Interviewer: The target is a ribbon-helix-helix domain-containing protein from Alphaproteobacteria: MNVKRSLSLAGHRTSLALEPEFWTAAESLAGQRGQSLAAFVLDIDRTRGARNLASAVRVAVLADLTAPQRAVSSS

The starting design is an antibody Fv: VH: EVQLQQSGAELARPGASVKLSCKASGYTFTDFYIQWVKQRPGQGLEWIGAIDADTGKTRYIQNFKGKATLTADKSSSTAYMQLSSLASEDSAVYYCARKGPGPRNYGMAYWGQGTSVTVSS VL: DIVMTQSPASLSMAIGEKVTIRCITSTDIPNNLNWYQQKPGEPPKLLISEASKRQPGVPSRFSSSGYGTDFVFTIENMLSEDVADYYCLQIYRELRTFGGGTKLEIK

Predicted starting complex, target first:
């Protein structure tokens, strides 16, 4: 079930609904980056183009979770 | 430019508490965690914990649970760390820090100047 | 909490020699490792993030590699200004743990 939250993105209130598992993952990822959840979502909002914001956030969470596992040092 | 200005040196007795401050400027305070690091004289760095300046949510390494309490005041753009039940091992320099620019720079790149705490025994 | 084992604890090197410092983690942290330099009386300075990405202004003689649990930091041609303490830091998930540090001195 989706959970709706209101976020302040660059001074504007935006509603976003995600599954609880994705909210948890997004909060954890924002924390790993040392930034607020709102700042994390804002970064995604600014770069998502035409993609739905909820989808963009889910994809960003997925990409980050898989990128460190595939980002092997190759020098 | 991002600046973290820390409060001045503290001298305290064993068993007392002190509250250290870290005033942020040059960025939106609520966008980033403030992290705290301890360094005893001649010793290495120890990460204490972090606070989400937006929500007040905190994280602590196990050794500092019950010792350190992190808070933040959005109106003054200031983060605080209270150290309780002070003992000689709490004598150290304490730093606050923030992540660097860009969405993928996870490190602590901006540092305060440090606050020296001396616990007289 | 993730335990970081950094070695050696101290190292004396001649100018121009290669410096090698290692950091071993108690659990898999993919590339979530930073390296810091600290000179006396100063806060730490971030040199390398994501195990291998040099920060702006950091000379190319500094490098690092590693993935998972085993990480290596290298200075190819030591200069006198490289005398400092060096620390690894894991940043996996929301907690952080420093390595024990390496004191680097001129021989």
């Amino acid at each position: 079930m989706n959970v709706k939250r209101s976020l302040s993105l660059a001074g504007h209130r935006t509603s976003l609904a995600l599954e609880p598992e994705f909210w948890t993952a997004a909060e954890s990822l924002a924390g790993q980056r040392g930034q607020s959840l709102a700042a994390f979502v804002l970064d995604i909002d600014r770069t998502r183009g035409a993609r739905n914001l909820a989808s963009a956030v889910r994809v960003a969470v997925l990409a980050d979770l898989t990128a460190p596992q595939r980002a092997v040092s190759s020098s | 430019e991002v600046q973290l200005q820390q409060s001045g040196a503290e001298l305290a007795r064993p068993g007392a508490s002190v509250k250290l401050s870290c005033k942020a400027s040059g960025y939106t305070f609520t966008d980033f965690y403030i992290q705290w690091v301890k360094q005893r004289p001649g010793q290495g760095l120890e990460w204490i914990g972090a606070i989400d300046a937006d929500t007040g949510k905190t994280r602590y390494i196990q050794n500092f649970k019950g010792k350190a309490t992190l808070t933040a005041d959005k109106s003054s753009s200031t983060a605080y760390m209270q150290l309780s039940s002070l003992a000689s091992e709490d004598s150290a320099v304490y730093y606050c820090a923030r992540k660097g620019p860009g969405p993928r720079n996870y490190g602590m790149a901006y540092w305060g100047q440090g606050t020296s705490v001396t616990v007289s025994s | 909490d993730i335990v970081m084992t950094q070695s050696p604890a101290s190292l004396s090197m001649a100018i121009g020699e290669k410096v090698t410092i290692r950091c071993i983690t108690s659990t898999d942290i993919p590339n979530n490792l930073n390296w810091y330099q600290q000179k006396p009386g100063e806060p730490p300075k971030l040199l390398i993030s994501e195990a291998s990405k040099r920060q702006p202004g950091v000379p190319s003689r500094f490098s690092s590699s590693g993935y998972g649990t085993d990480f290596v930091f290298t200075i190819e041609n030591m200069l006198s200004e490289d005398v400092a303490d060096y620390y690894c830091l894991q940043i996996y998930r929301e907690l952080r743990t420093f390595g024990g540090g390496t004191k680097l001195e001129i021989k």

How does it sit?

Designer: Its structures, like every verdict on whether binding rises, falls or holds, are computed rather than measured. Numbering is sequential along each chain; H: and L: mark the antibody's heavy and light chains, and unprefixed residues are the target's.

The Fv gathers around Gly31 to Ser36, where a helix ends in a loop. H:Asp31 and H:Tyr33 pair backbone to backbone with Ser36 and Gly34, CDR-H3 rests against Arg33, and L:Arg96 hydrogen-bonds to the Gln32 backbone. Framework residue L:Tyr67 reaches Gln69 in the target's tail.

Interviewer: What does tyrosine in place of H:Asp52, in CDR-H2, do?

Designer: Predicted binding is reduced. The aspartate only grazes Ser36, and with tyrosine no reliable pose emerges. There may be too little room for a ring.

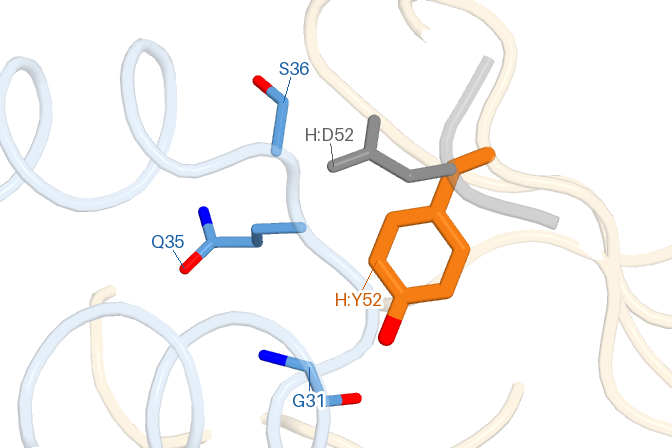
Tyrosine in place of H:Asp52 near Gly31, Gln35 and Ser36, with the old side chain gray, the new one orange and the target's residues blue. The close-ups each come from a single predicted structure, whose polar contacts are dashed; only those that persist from model to model count as bonds in the text.

Interviewer: And tryptophan for H:Lys99 with glutamine for H:Tyr106, both in CDR-H3?

Designer: That variant is less likely to bind, by the model. Both original residues lie against Arg33, and the placement becomes uncertain without them. Either substitution could be responsible.

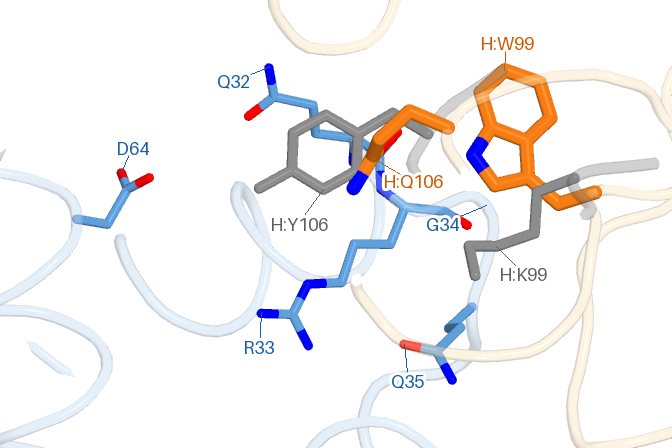
Tryptophan at H:99 and glutamine at H:106, with Gln32 to Gln35 and Asp64.

Interviewer: Proline in place of H:Lys99, alone?

Designer: Predicted binding falls, again with no dependable pose. Proline cannot match lysine's reach toward Arg33, and may distort the base of the loop.

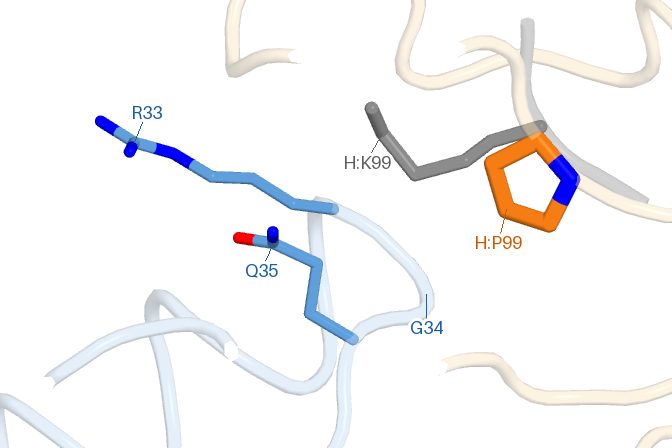
Proline at H:99, with Arg33, Gly34 and Gln35.

Interviewer: What about asparagine for H:Lys99 with arginine for L:Pro30 in CDR-L1?

Designer: Predicted binding is improved, and this becomes the working design. The pose shifts, and asparagine hydrogen-bonds to the Arg33 backbone, where lysine only touched the residue. Proline skimmed Pro68 and Gln69; arginine forms a salt bridge with Asp64, bonds to the Asp64 and Leu65 backbones and leans on Pro68. Both substitutions add polar anchors, so either may contribute.

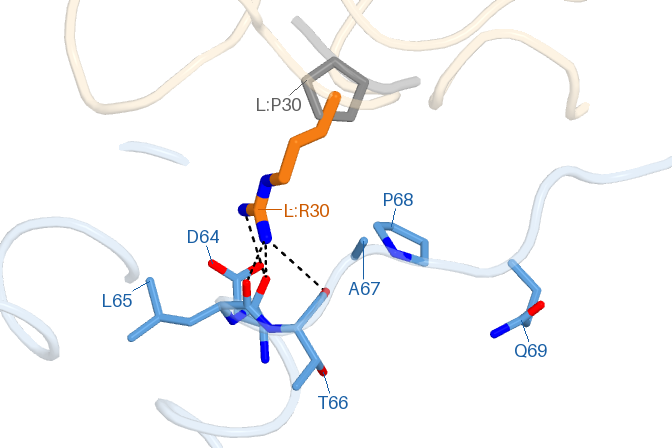
Arginine at L:30, with Asp64 through Gln69.

Interviewer: Lysine for H:Pro103 in CDR-H3, with tyrosine for L:Arg93 in CDR-L3?

Designer: The pair reduces predicted binding. The old residues' backbones bond to Arg33 and Gln32 respectively, whereas lysine hardly reaches Arg33 and tyrosine finds no lasting partner. L:Arg30 also loses its hold on Asp64.

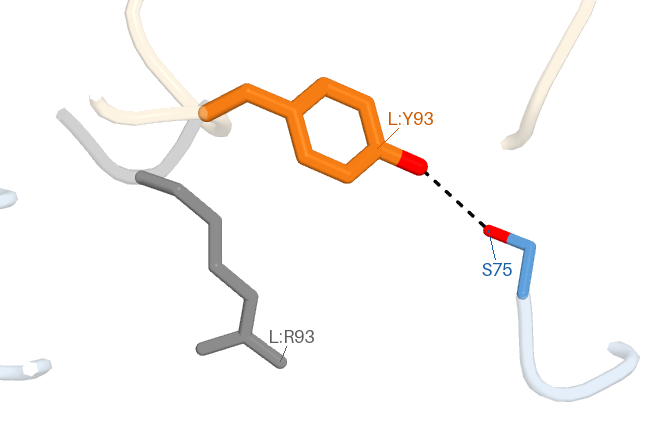
Tyrosine at L:93, with Ser75, the old binder overlaid on the new pose.

Interviewer: Leucine in place of L:Asp28, in CDR-L1?

Designer: By the model, this is far more likely to bind, and it is carried forward. Aspartate had no stable contact, but leucine nestles against Gln69 and Arg70, probably suiting the nonpolar stretches of their side chains. L:Arg30 and L:Tyr67 also extend their contact with the tail.

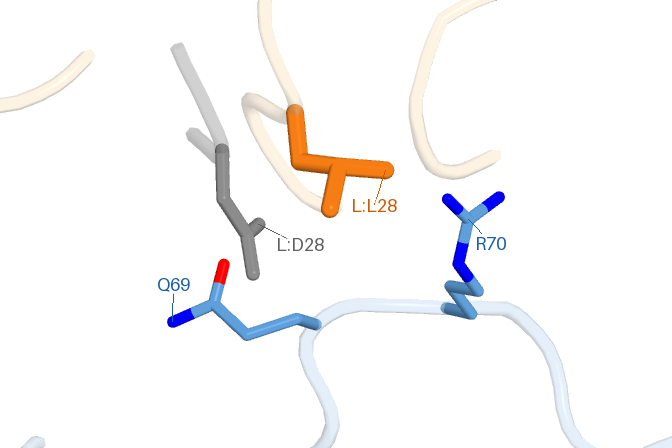
Leucine at L:28, with Gln69 and Arg70.

Interviewer: Arginine for H:Asn99 together with tryptophan for H:Tyr106?

Designer: Predicted binding improves, so both join the working design. Arginine keeps the bond to the Arg33 backbone and adds contact with Gly34. Tryptophan gives up tyrosine's hydrogen bond to Arg33 but covers Gln32 as well as Arg33. The pair's broader coverage may explain the gain.

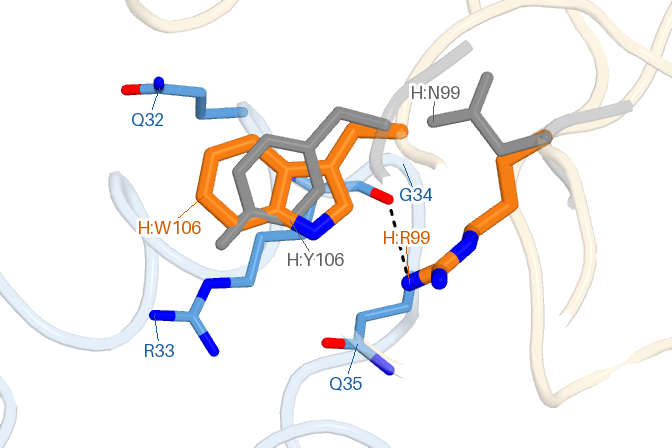
Arginine at H:99 and tryptophan at H:106, with Gln32 to Gln35.

Interviewer: Suppose proline returns in place of L:Arg30, with serine for nearby L:Asn32?

Designer: The model makes that less likely to bind. Proline still touches Gln69 but cannot supply the salt bridge or backbone bond to Asp64, and the shorter serine loses asparagine's bond to Gln32. New contacts elsewhere apparently do not compensate.

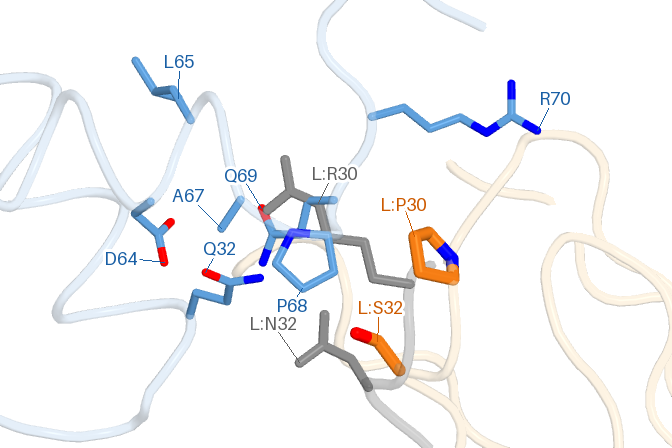
Proline at L:30 and serine at L:32, with Gln32, Asp64, Leu65 and Ala67 to Arg70.

Interviewer: Serine for H:Tyr33 in CDR-H1, and methionine for L:Leu28?

Designer: Predicted binding is essentially unchanged, and the working design stays. Serine drops the ring's contacts with Gly31 and Gln35 but preserves the backbone pairing with Gly34. Methionine keeps Gln69, though not Arg70. New CDR-H2 contacts may offset the losses.

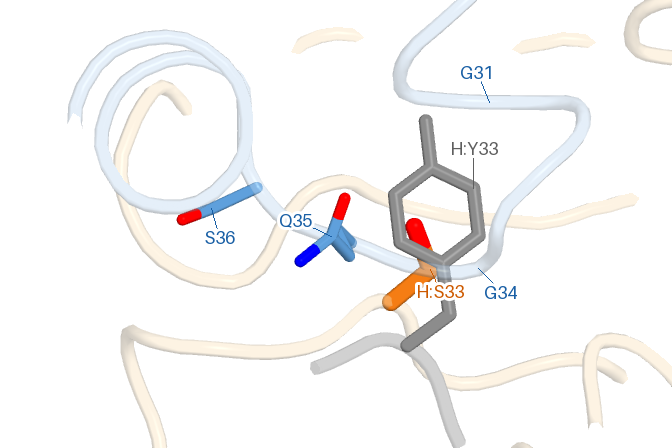
Serine at H:33, with Gly31, Gly34, Gln35 and Ser36.

Interviewer: Leucine for H:Phe32 in CDR-H1, with phenylalanine for H:Trp106?

Designer: This is about as likely to bind, by the model, and is not adopted. Leucine still meets Gln35, and phenylalanine still covers Gln32 and Arg33, so somewhat smaller hydrophobic groups seem sufficient.

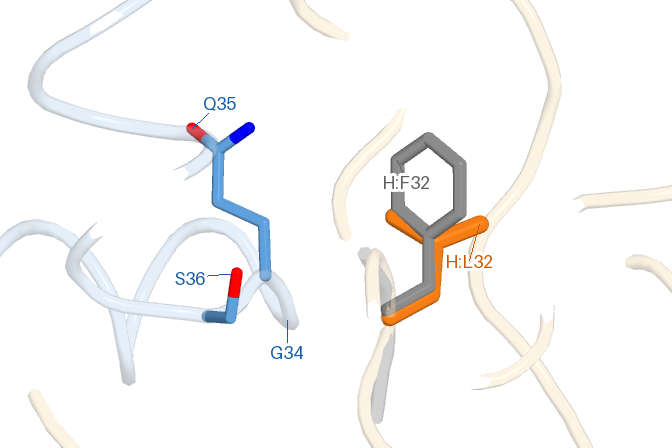
Leucine at H:32, with Gly34, Gln35 and Ser36.

Interviewer: Histidine in place of H:Asp52?

Designer: Predicted binding is sharply reduced. Aspartate now rests on Ser36, while histidine makes no consistent contact. H:Asp54 also leaves Ser36, and L:Arg93 loses its bonds to Gln32. As with tyrosine, a ring seems to fit poorly.

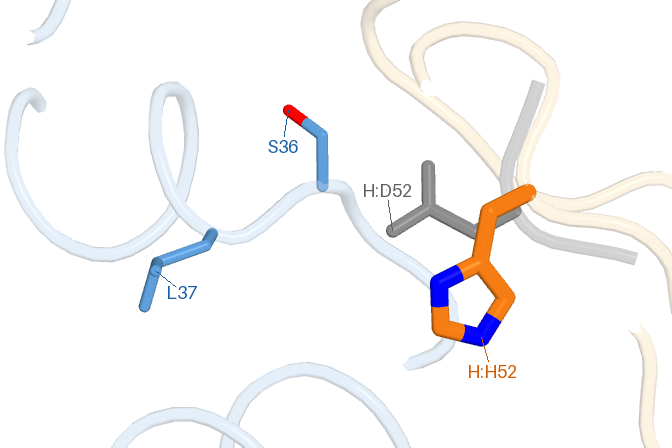
Histidine at H:52, with Ser36 and Leu37.

Interviewer: Threonine there instead, with valine for H:Arg99?

Designer: That is much less likely to bind, by the model. Threonine loses Ser36 too, despite being small, so aspartate's shape or charge may matter. Valine touches Gly34, but its side chain cannot hydrogen-bond to the Arg33 backbone. The blame cannot be divided.

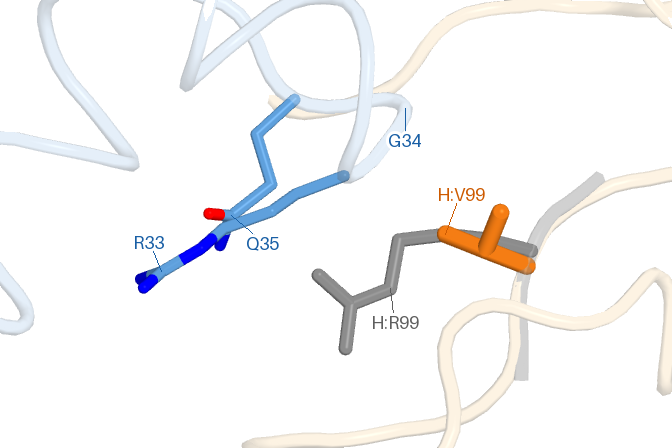
Valine at H:99, with Arg33, Gly34 and Gln35.

Interviewer: Aspartate in place of both H:Arg99 and L:Leu28?

Designer: Predicted binding drops steeply. The pose shifts, L:Asp28 loses leucine's contacts with Gln69 and Arg70, and the salt bridge from L:Arg30 to Asp64 breaks. H:Asp99 touches Arg33 and Gly34 but lacks the backbone bond, presumably because a carboxylate cannot donate one. Despite their opposite charge, neither aspartate forms a salt bridge with these arginines.

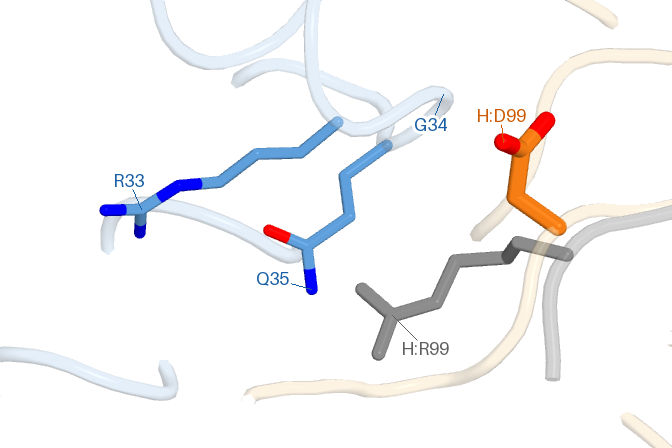
Aspartate at H:99, with Arg33, Gly34 and Gln35.

Interviewer: Leucine for L:Ile91 and arginine for L:Tyr92, in CDR-L3?

Designer: The variant is more likely to bind, by the model, and becomes the working design. Isoleucine only brushed Gln32, and tyrosine bonded to Gln69; now both positions bond to Gln32 through their backbones. L:Arg93 gives up its bonds to Gln32 and a salt bridge with Asp64. The loop may settle better around Gln32, though this exchange does not clearly explain the gain.

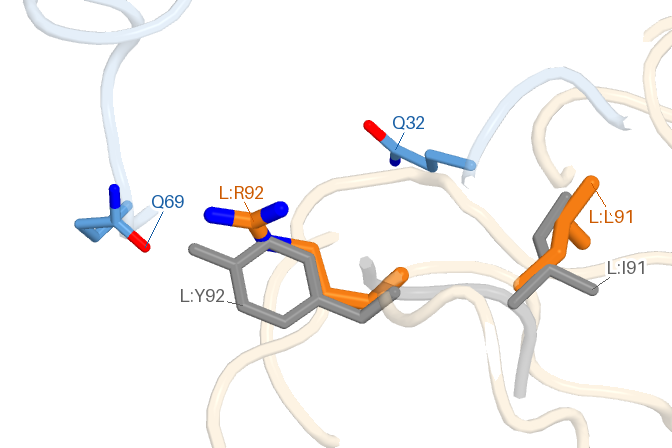
Leucine at L:91 and arginine at L:92, with Gln32 and Gln69.

Interviewer: Tryptophan for H:Arg99, with glutamate for L:Arg92?

Designer: Predicted binding is greatly reduced. The arginines bonded to Arg33 and Gln32, and no credible pose survives their replacement. Both variants with tryptophan at H:99 lose their pose, hinting at crowding, but neither isolates it.

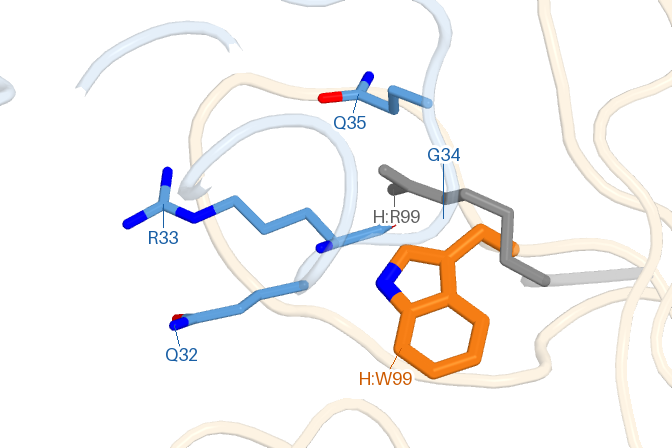
Tryptophan at H:99, with Gln32 to Gln35.

Interviewer: Isoleucine for H:Tyr33, with glutamine for L:Glu94 in CDR-L3?

Designer: Predicted binding holds about level, so neither is kept. Isoleucine loses Gly31 but retains Gln35 and the backbone pairing with Gly34. Glutamine touches Gly31 as glutamate did, suggesting that charge is dispensable there.

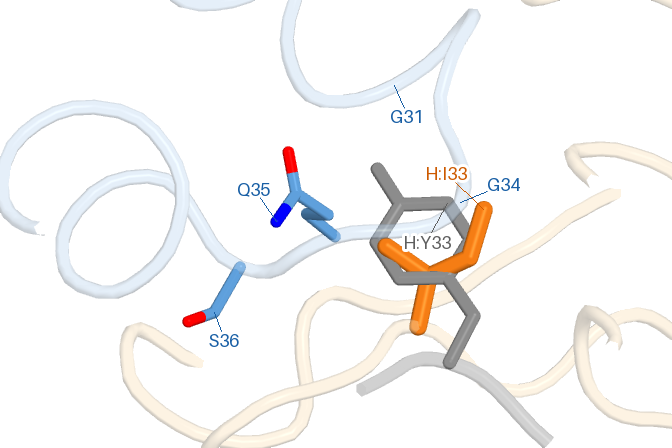
Isoleucine at H:33, with Gly31, Gly34, Gln35 and Ser36.

Interviewer: Which design comes out best overall?

Designer: The one carrying H:Arg99, H:Trp106, L:Leu28, L:Arg30, L:Leu91 and L:Arg92: VH: EVQLQQSGAELARPGASVKLSCKASGYTFTDFYIQWVKQRPGQGLEWIGAIDADTGKTRYIQNFKGKATLTADKSSSTAYMQLSSLASEDSAVYYCARRGPGPRNWGMAYWGQGTSVTVSS VL: DIVMTQSPASLSMAIGEKVTIRCITSTLIRNNLNWYQQKPGEPPKLLISEASKRQPGVPSRFSSSGYGTDFVFTIENMLSEDVADYYCLQLRRELRTFGGGTKLEIK

By the model, it is far more likely to bind than the start, and its interface is confidently predicted.

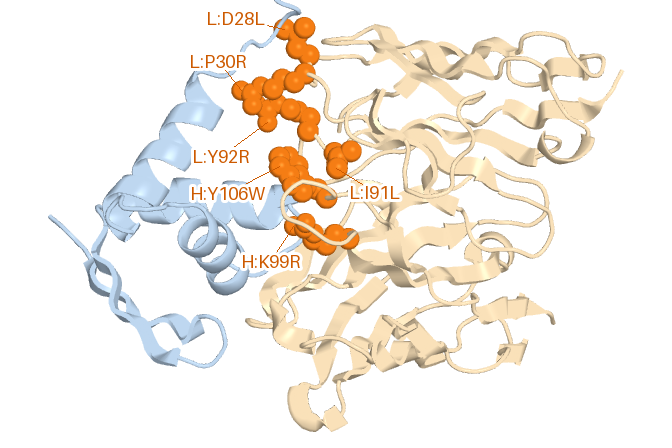
The whole final complex, target pale blue and binder pale orange, with side chains that differ from the start as orange spheres.

Interviewer: So what does this target want from a binder?

Designer: The predictions favor gripping two patches. Along Gly31 to Ser36, they favor backbone pairing from H:31 and H:33, the latter tolerating quite different side chains, and hydrogen bonds to Gln32 from L:Asn32 and CDR-L3. H:99 suits a flexible hydrogen-bond donor for the Arg33 backbone, such as arginine, H:106 an aromatic ring, and H:32 a hydrophobic group.

From Asp64 to Ala71, they favor arginine at L:30 for Asp64 and a hydrophobic residue at L:28 against Gln69 and Arg70, with L:Tyr67 alongside. That leucine is the clearest single gain.

They favor keeping H:Asp52, and avoiding rings there, aspartate at L:28 and proline at H:99. Tryptophan, valine and aspartate at H:99 also look unpromising, though each appears only alongside another substitution.